Designing a minibinder against a Streptomyces DUF7455 domain-containing protein

This site poses a mixed chemical problem. On the target, a DUF7455 domain-containing protein from Streptomyces, greasy side chains from strands and a helix lie among acids, bases and polar loops. A binder has to cover the former without stripping water from the latter and leaving them unpaired.

Target sequence, possibly one domain of the protein: MTTVLTPASPLTAADRCDRCGAQAYLRVVLISGGELLFCAHHGRKFEPELKKIAAEIQDETDRLNAVQATAADEEQH

Starting minibinder, 83 residues: NPLEEAREKLRTIMIILSNMIRRMLKKGNRKADLKALLMIARVFYSATSSKMVIRFLDEFIREIREKGSLEKAEEFVKRKLNQ

Computed backbone of the complex, before any changes:
């Protein structure tokens, strides 16, 4: 786990991927200041390029796994 | 096809910038956001070797410096996306 959690707030459903508009699970804080937001898919796709320019990456994709686990629990009915 | 891949990379960058600028406009912190936008454009500029992307970024940075407006920056990107 290499994620550094320094931002003021976690990502929510209102935070949208800058590439496709899906819910963002990755916040990339740039060396220059400012930030980019990505869904898990585009965050992974762009990872080599993002690593070159990020001062920090706030990776909350584990929250996506928790949501999927909750959905699996519903299937027990 | 290398030319199509370069065009797709440029389109991806333009979409990202358009959505980021729209997010900045919704926050309403215009002056600090213009500085941040220039810095982000310079980061993208230094991270790419694509001549097509570099040319776009040169024009984008010039637009921001000349117009000093997030609204004009968004209009610029949207015009380029429609070309």
């Amino acid at each position: 786990m290499t994620t550094v959690l320094t931002p003021a707030s976690p990502l929510t459903a209102a935070d949208r991927c800058d590439r496709c508009g899906a819910q963002a699970y990755l916040r990339v804080v740039l060396i220059s200041g400012g930030e980019l937001l990505f869904c898990a898919h585009h965050g992974r796709k762009f990872e080599p390029e993002l690593k070159k320019i990020a001062a920090e990456i706030q990776d909350e994709t584990d929250r996506l796994n928790a949501v999927q686990a909750t959905a699996a629990d519903e299937e027990q009915h | 096809n290398p030319l199509e891949e370069a065009r797709e990379k440029l389109r991806t960058i333009m979409i990202i910038l358009s959505n980021m600028i729209r997010r900045m406009l919704k926050k309403g912190n215009r002056k600090a956001d213009l500085k941040a936008l220039l810095m982000i454009a310079r980061v993208f500029y230094s991270a790419t070797s694509s001549k097509m992307v570099i040319r776009f970024l040169d024009e984008f940075i010039r637009e921001i410096r000349e117009k000093g407006s997030l609204e004009k920056a968004e209009e610029f990107v949207k015009r380029k996306l429609n070309q």

All structures and outcomes here come from computer prediction, and none from a laboratory measurement.

At the start, the binder's first helix lays T12, I15 and I16 against target R19, with I16 also reaching target D18 and F38. Binder N19 and R23 engage target D18, and binder K9 pairs with target E49. From the second helix, M39 rests on target S32, while I40, V43 and F44 cover target L30, L36 and I53. Each mutant carries substitutions in the binder and is made from, and compared with, the best design so far.

Q: What do M39E and A47S do together?

A: The modelled interface improves, and both substitutions are carried forward. Where methionine only rested on target S32, E39 hydrogen-bonds to that serine and to the backbone of target I31 and S32. S47 finds no steady partner. A carboxylate plausibly suits this loop's hydrogen-bond donors, though the mutant does not separate the two changes.

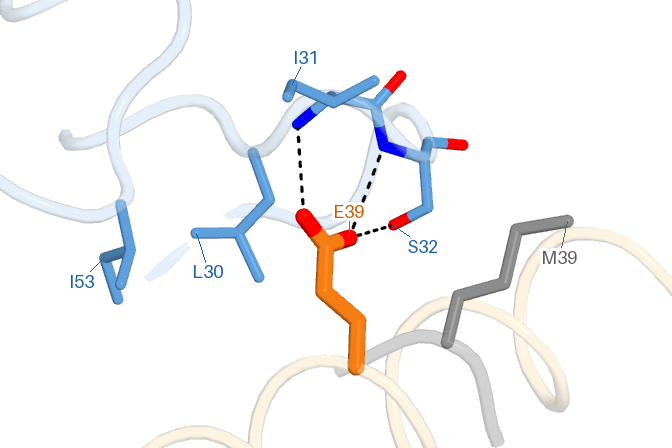
M39E beside target L30, I31, S32 and I53, with the old side chain gray, the new one orange and target residues blue. In every panel, a dashed line is a polar contact in that particular model; some don't hold up in repeat predictions, and the text doesn't count them.

Q: How does a mutant with E8Y, N19K and K27Y fare?

A: It ranks far lower, with no reliable placement on the target. These first-helix changes remove the acid that paired with target R19, the amide that hydrogen-bonded to the backbone of target D18, and a lysine that grazed target E35. Losing the polar pairings may be responsible, but no single substitution can be blamed.

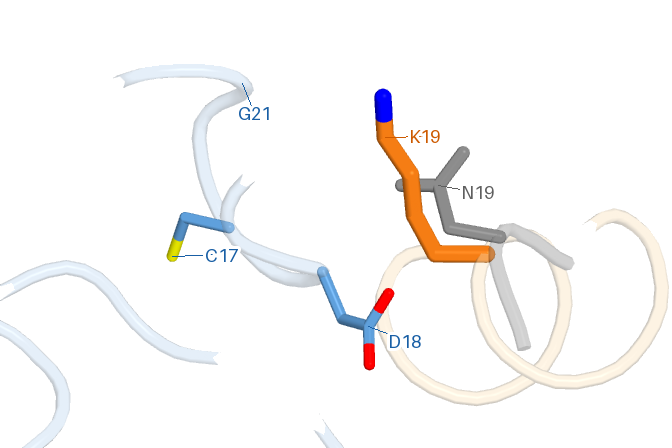
N19K, laid onto the earlier design's pose, with target C17, D18 and G21.

Q: What follows from E39L with V43E?

A: Predicted affinity falls sharply. L39 cannot make glutamate's hydrogen bonds to the target loop, and E43 gives up valine's packing against target I53. Neither keeps a steady contact. The likely trouble is a double mismatch, with grease facing a polar loop and charge facing a hydrophobic side chain.

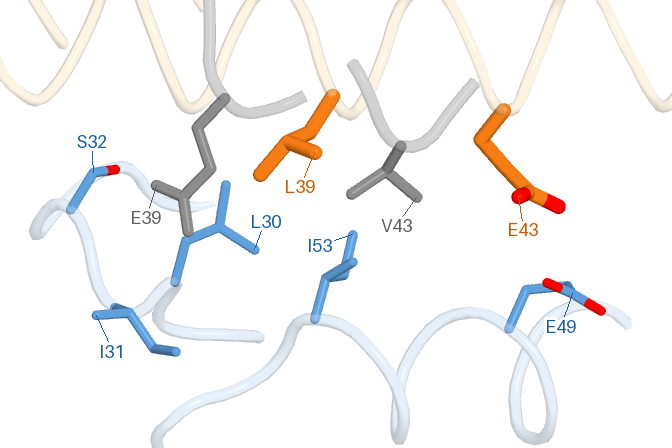
E39L and V43E with target L30, I31, S32, E49 and I53.

Q: And E39L combined with E8R and I16A?

A: Computed binding goes down steeply, and the binder shifts position. R8 loses the salt bridge to target R19, the small A16 no longer reaches target D18 or F38, and L39 now lies against target E49, K52 and I53. Binder N19 also lets go of target D18. New packing by binder M20 and R23 apparently cannot compensate.

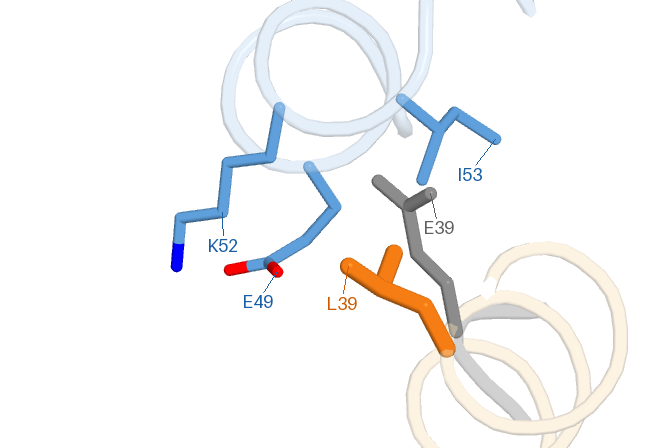
E39L, with the old binder laid onto the new pose, near target E49, K52 and I53.

Q: What does I15A do alone?

A: The modelled interaction gets weaker. Isoleucine on the first helix packs against target R19, whereas alanine only brushes target D18 and R19. Arginine offers a hydrocarbon stalk as well as a charge, and covering it probably takes more than a methyl group.

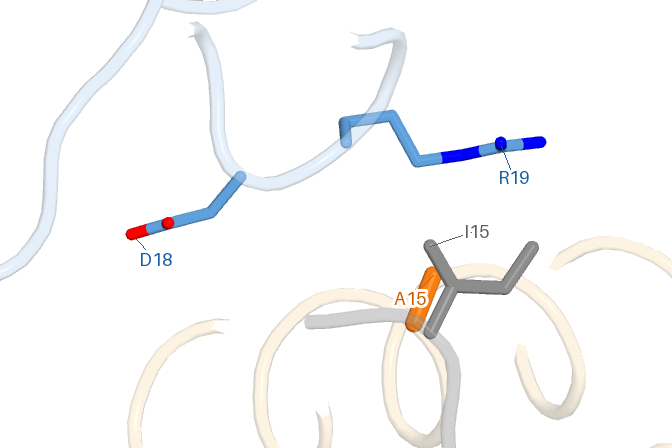
I15A next to target D18 and R19.

Q: What happens with an aromatic ring on the second helix, E39F?

A: This mutant ranks lower. F39 still lies against target S32, but the hydrogen bonds to that loop are gone. Even with a new salt bridge between binder R23 and target E35, packing seems a poor exchange for polar pairing here.

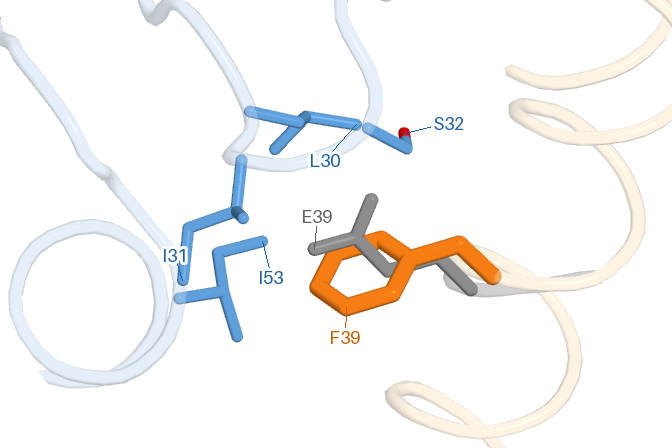
E39F among target L30, I31, S32 and I53.

Q: How about S18A, M20A and E39Q?

A: Predicted affinity is about the same, so the substitutions are not kept. Q39 retains a hydrogen bond to target S32, suggesting that a neutral amide can stand in for the acid. On the first helix, position 18 has no steady contact either way, and A20 gives up most of methionine's packing on target L36.

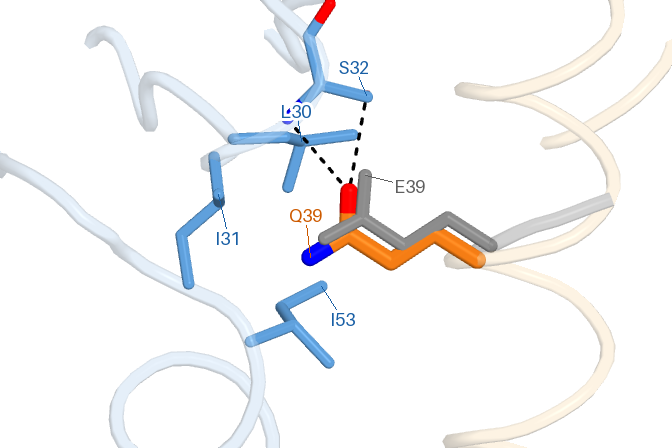
E39Q with target L30, I31, S32 and I53.

Q: What comes of pairing I16L with E39M?

A: The modelled interface deteriorates greatly. M39 trades the loop hydrogen bonds for simple contact with target S32, and binder I40 loses target L36. L16 touches target D18, R19 and F38 just as isoleucine did, so any cost of its different branching is not evident from the contacts.

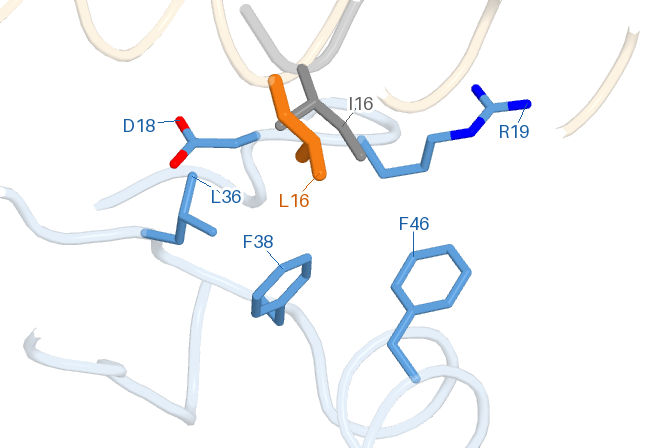
I16L among target D18, R19, L36, F38 and F46.

Q: What is the effect of T12D?

A: Computed binding goes up, making this the best design so far. Threonine on the first helix hydrogen-bonded to target R19 and packed against target R19 and F46. Aspartate keeps the packing and forms salt bridges with target R19 and K45, so the gain probably comes from answering those positive charges. Nearby, binder E8 switches from target R19 to K45.

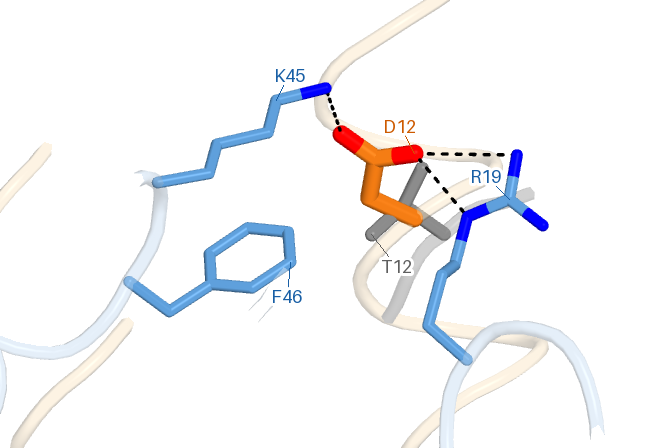
T12D beside target R19, K45 and F46.

Q: Where do S18A, E39M and I64V leave the design?

A: Predicted affinity falls. Neither position 18 nor position 64, on the third helix, has a steady target contact before or after. M39 loses the hydrogen bonds to target I31 and S32 and the packing on L30, which is the likeliest explanation, although it is not isolated here.

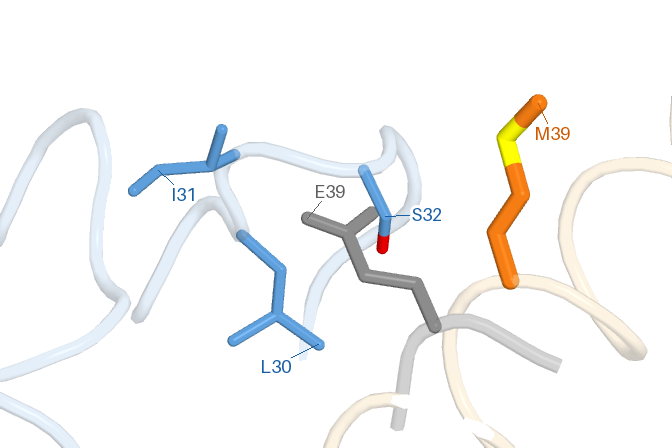
E39M near target L30, I31 and S32.

Q: What does S47R change?

A: It makes the modelled interaction weaker. In the best design so far, S47 on the second helix has come to hydrogen-bond with target E49. Arginine loses that bond and lies against target K52, where repulsion between like charges may add to the cost.

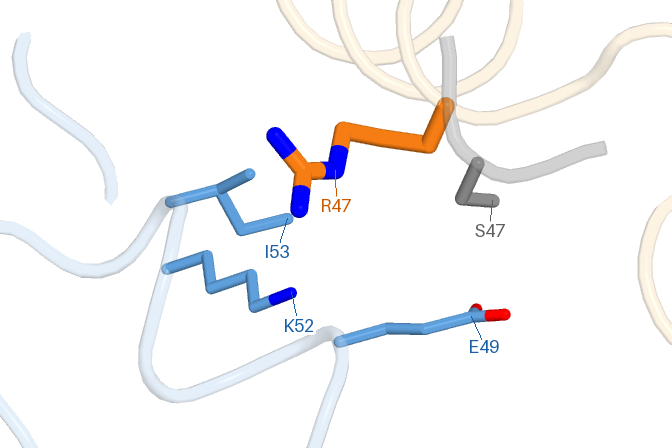
S47R with target E49, K52 and I53.

Q: What about adding a hydroxyl through A36S?

A: The ranking hardly moves, and alanine stays. From the second helix, A36 only grazed target S32 and G34, whereas serine hydrogen-bonds to both. However, binder E39 loses its contact with target L30 and its bond to the I31 backbone, so gains and losses may cancel.

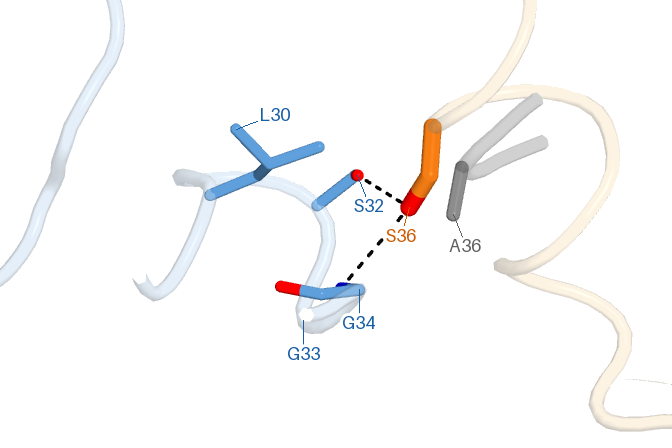
A36S alongside target L30, S32, G33 and G34.

Q: How do I15L and A32V perform?

A: Computed binding holds roughly level, and neither is adopted. Leucine covers target R19 as isoleucine did, which suggests that bulk matters more than exact shape at position 15. V32, on the second helix, adds contact with target G33 without evident benefit.

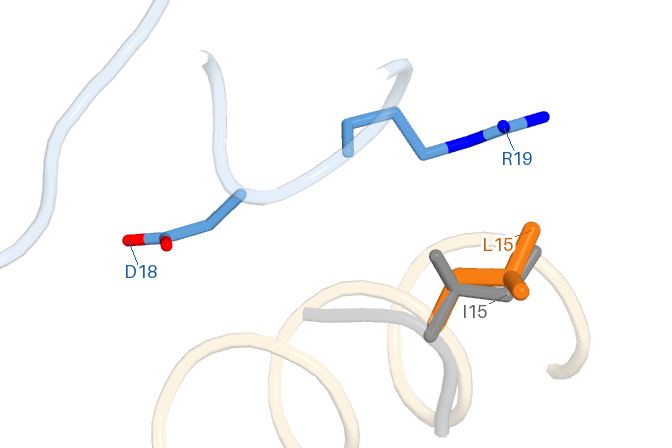
I15L beside target D18 and R19.

Q: What happens with I16N alone?

A: Predicted affinity falls a long way, and the binder's position becomes uncertain. I16 had been nestled against target D18, R19, F38 and F46. Asparagine is similar in size but polar, and burying its amide against aromatic rings is probably costly. Position 16 thus looks like a hydrophobic anchor.

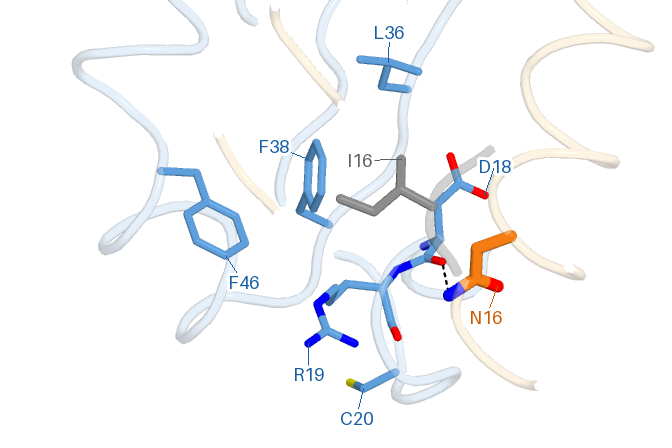
I16N among target D18, R19, C20, L36, F38 and F46.

Q: And I16N together with D12N and E39K?

A: This mutant also ranks far lower, again without a trustworthy arrangement of the complex. N12 lacks the charge that paired with target R19 and K45, and K39 cannot accept hydrogen bonds from the target's S32 loop. Since I16N alone has a similar outcome, their share is unknown.

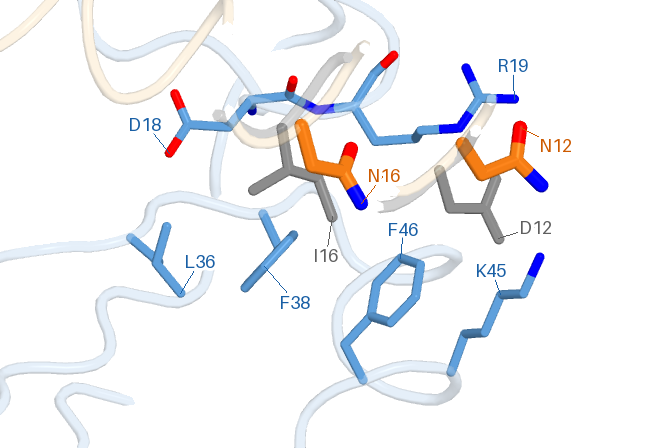
I16N and D12N, laid onto the earlier design's pose, with target D18, R19, L36, F38, K45 and F46.

Q: What does E39Q do by itself?

A: The modelled interaction is about as strong as before, and glutamate is retained. Glutamine hydrogen-bonds to the side chain and backbone of target S32 and touches target I53. Position 39 therefore appears to need hydrogen bonding more than negative charge.

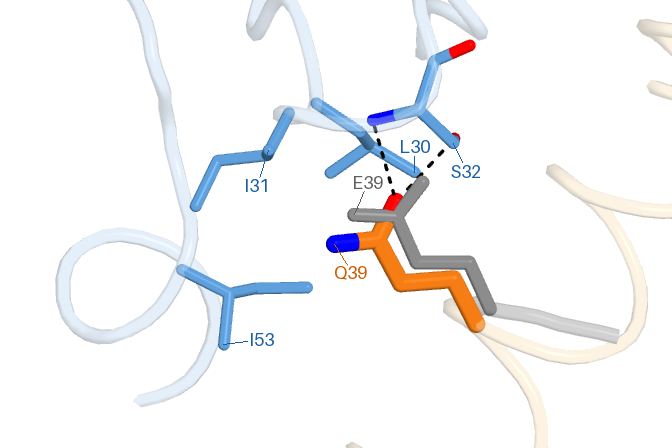
E39Q near target L30, I31, S32 and I53.

Q: What results from I15L, M20A and L25K?

A: Predicted affinity is essentially unchanged, and these first-helix substitutions are set aside. L15 preserves the packing on target R19, position 25 has no steady partner either way, and A20 only skims target D18 and L36. Methionine's contact with target L36 again seems dispensable.

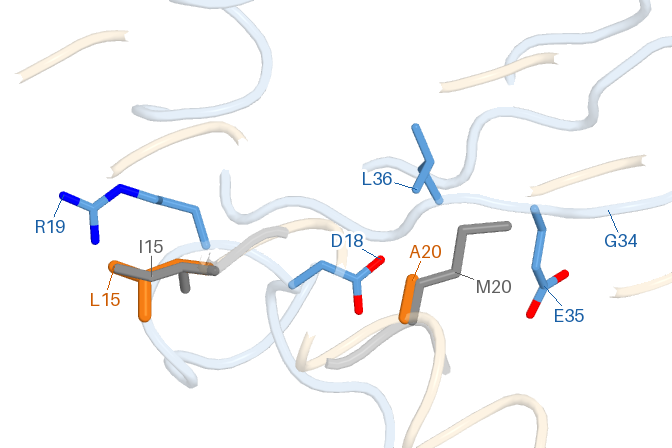
M20A and I15L with target D18, R19, G34, E35 and L36.

Q: What if I15L and M20A come with K9Y instead?

A: The modelled interface improves, and all three enter the best design so far. K9 formed a salt bridge with target E49; tyrosine hydrogen-bonds to that acid and also lays its ring against target F46. L15 and A20 behave as in the previous mutant, which points toward K9Y, although it is not tested alone. The second helix also adjusts: V43 gains target E49 and K52, S47 bonds to target K52, and E39 loses target L30 and I31.

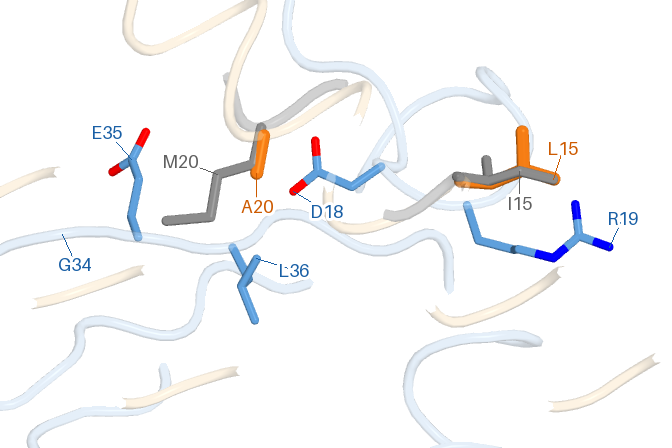
M20A and I15L beside target D18, R19, G34, E35 and L36.

Q: How does the design respond to L3E and K35R?

A: Computed binding stays about where it was, and neither is kept. Position 3 on the first helix makes no lasting target contact, and either base at position 35 on the second merely brushes target S32. Both seem too peripheral to matter much.

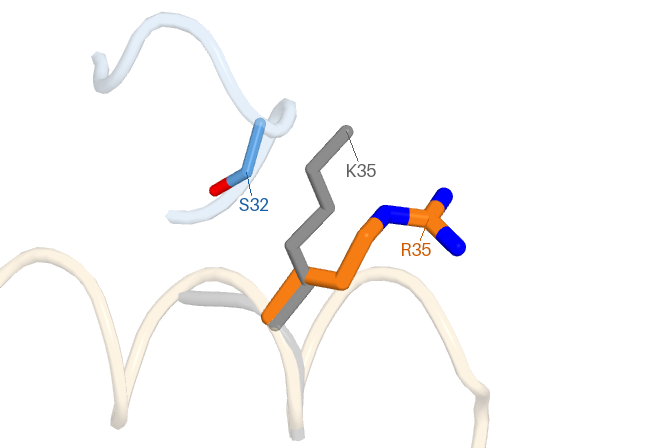
K35R near target S32.

The best design overall carries K9Y, T12D, I15L, M20A, M39E and A47S. It ranks far higher than the start, and its interface is predicted with confidence.

Final sequence: NPLEEAREYLRDIMLILSNAIRRMLKKGNRKADLKALLEIARVFYSSTSSKMVIRFLDEFIREIREKGSLEKAEEFVKRKLNQ

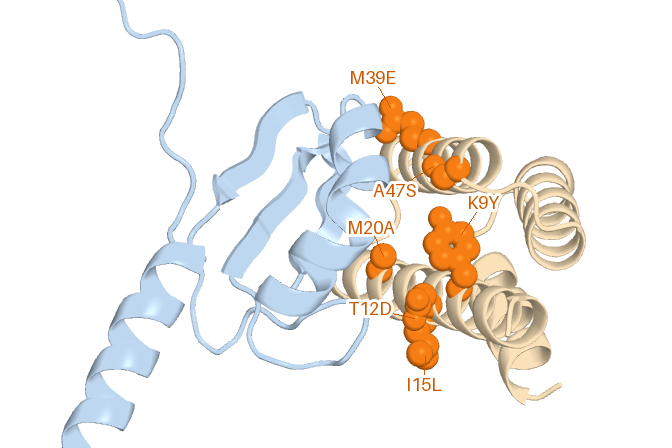
The whole final complex, with the target pale blue, the binder pale orange and side chains that differ from the start as orange spheres.

For this target, the predictions favor a first helix built around hydrophobic I16, seated against target D18, R19, F38 and F46. Beside it, they favor aspartate at binder position 12 to meet target R19 and K45, and isoleucine or leucine at 15 to cover target R19. Tyrosine at binder position 9 appears to suit target F46 and E49. Binder N19 and R23 supply polar contacts to target D18, with R23 also reaching target E35, though neither is tested in isolation.

On the second helix, the predictions favor glutamate or glutamine at 39 to hydrogen-bond with target S32, and serine over arginine at 47, near target K52. Binder I40 and V43 provide hydrophobic cover for target L30, L36 and I53. The choices to avoid are asparagine at 16, alanine at 15, a greasy side chain at 39 and, less certainly, an acid at 43. Changes tried at binder positions 3, 18, 20, 25, 32, 35 and 36 appear tolerated, and an added contact there does not necessarily raise predicted affinity.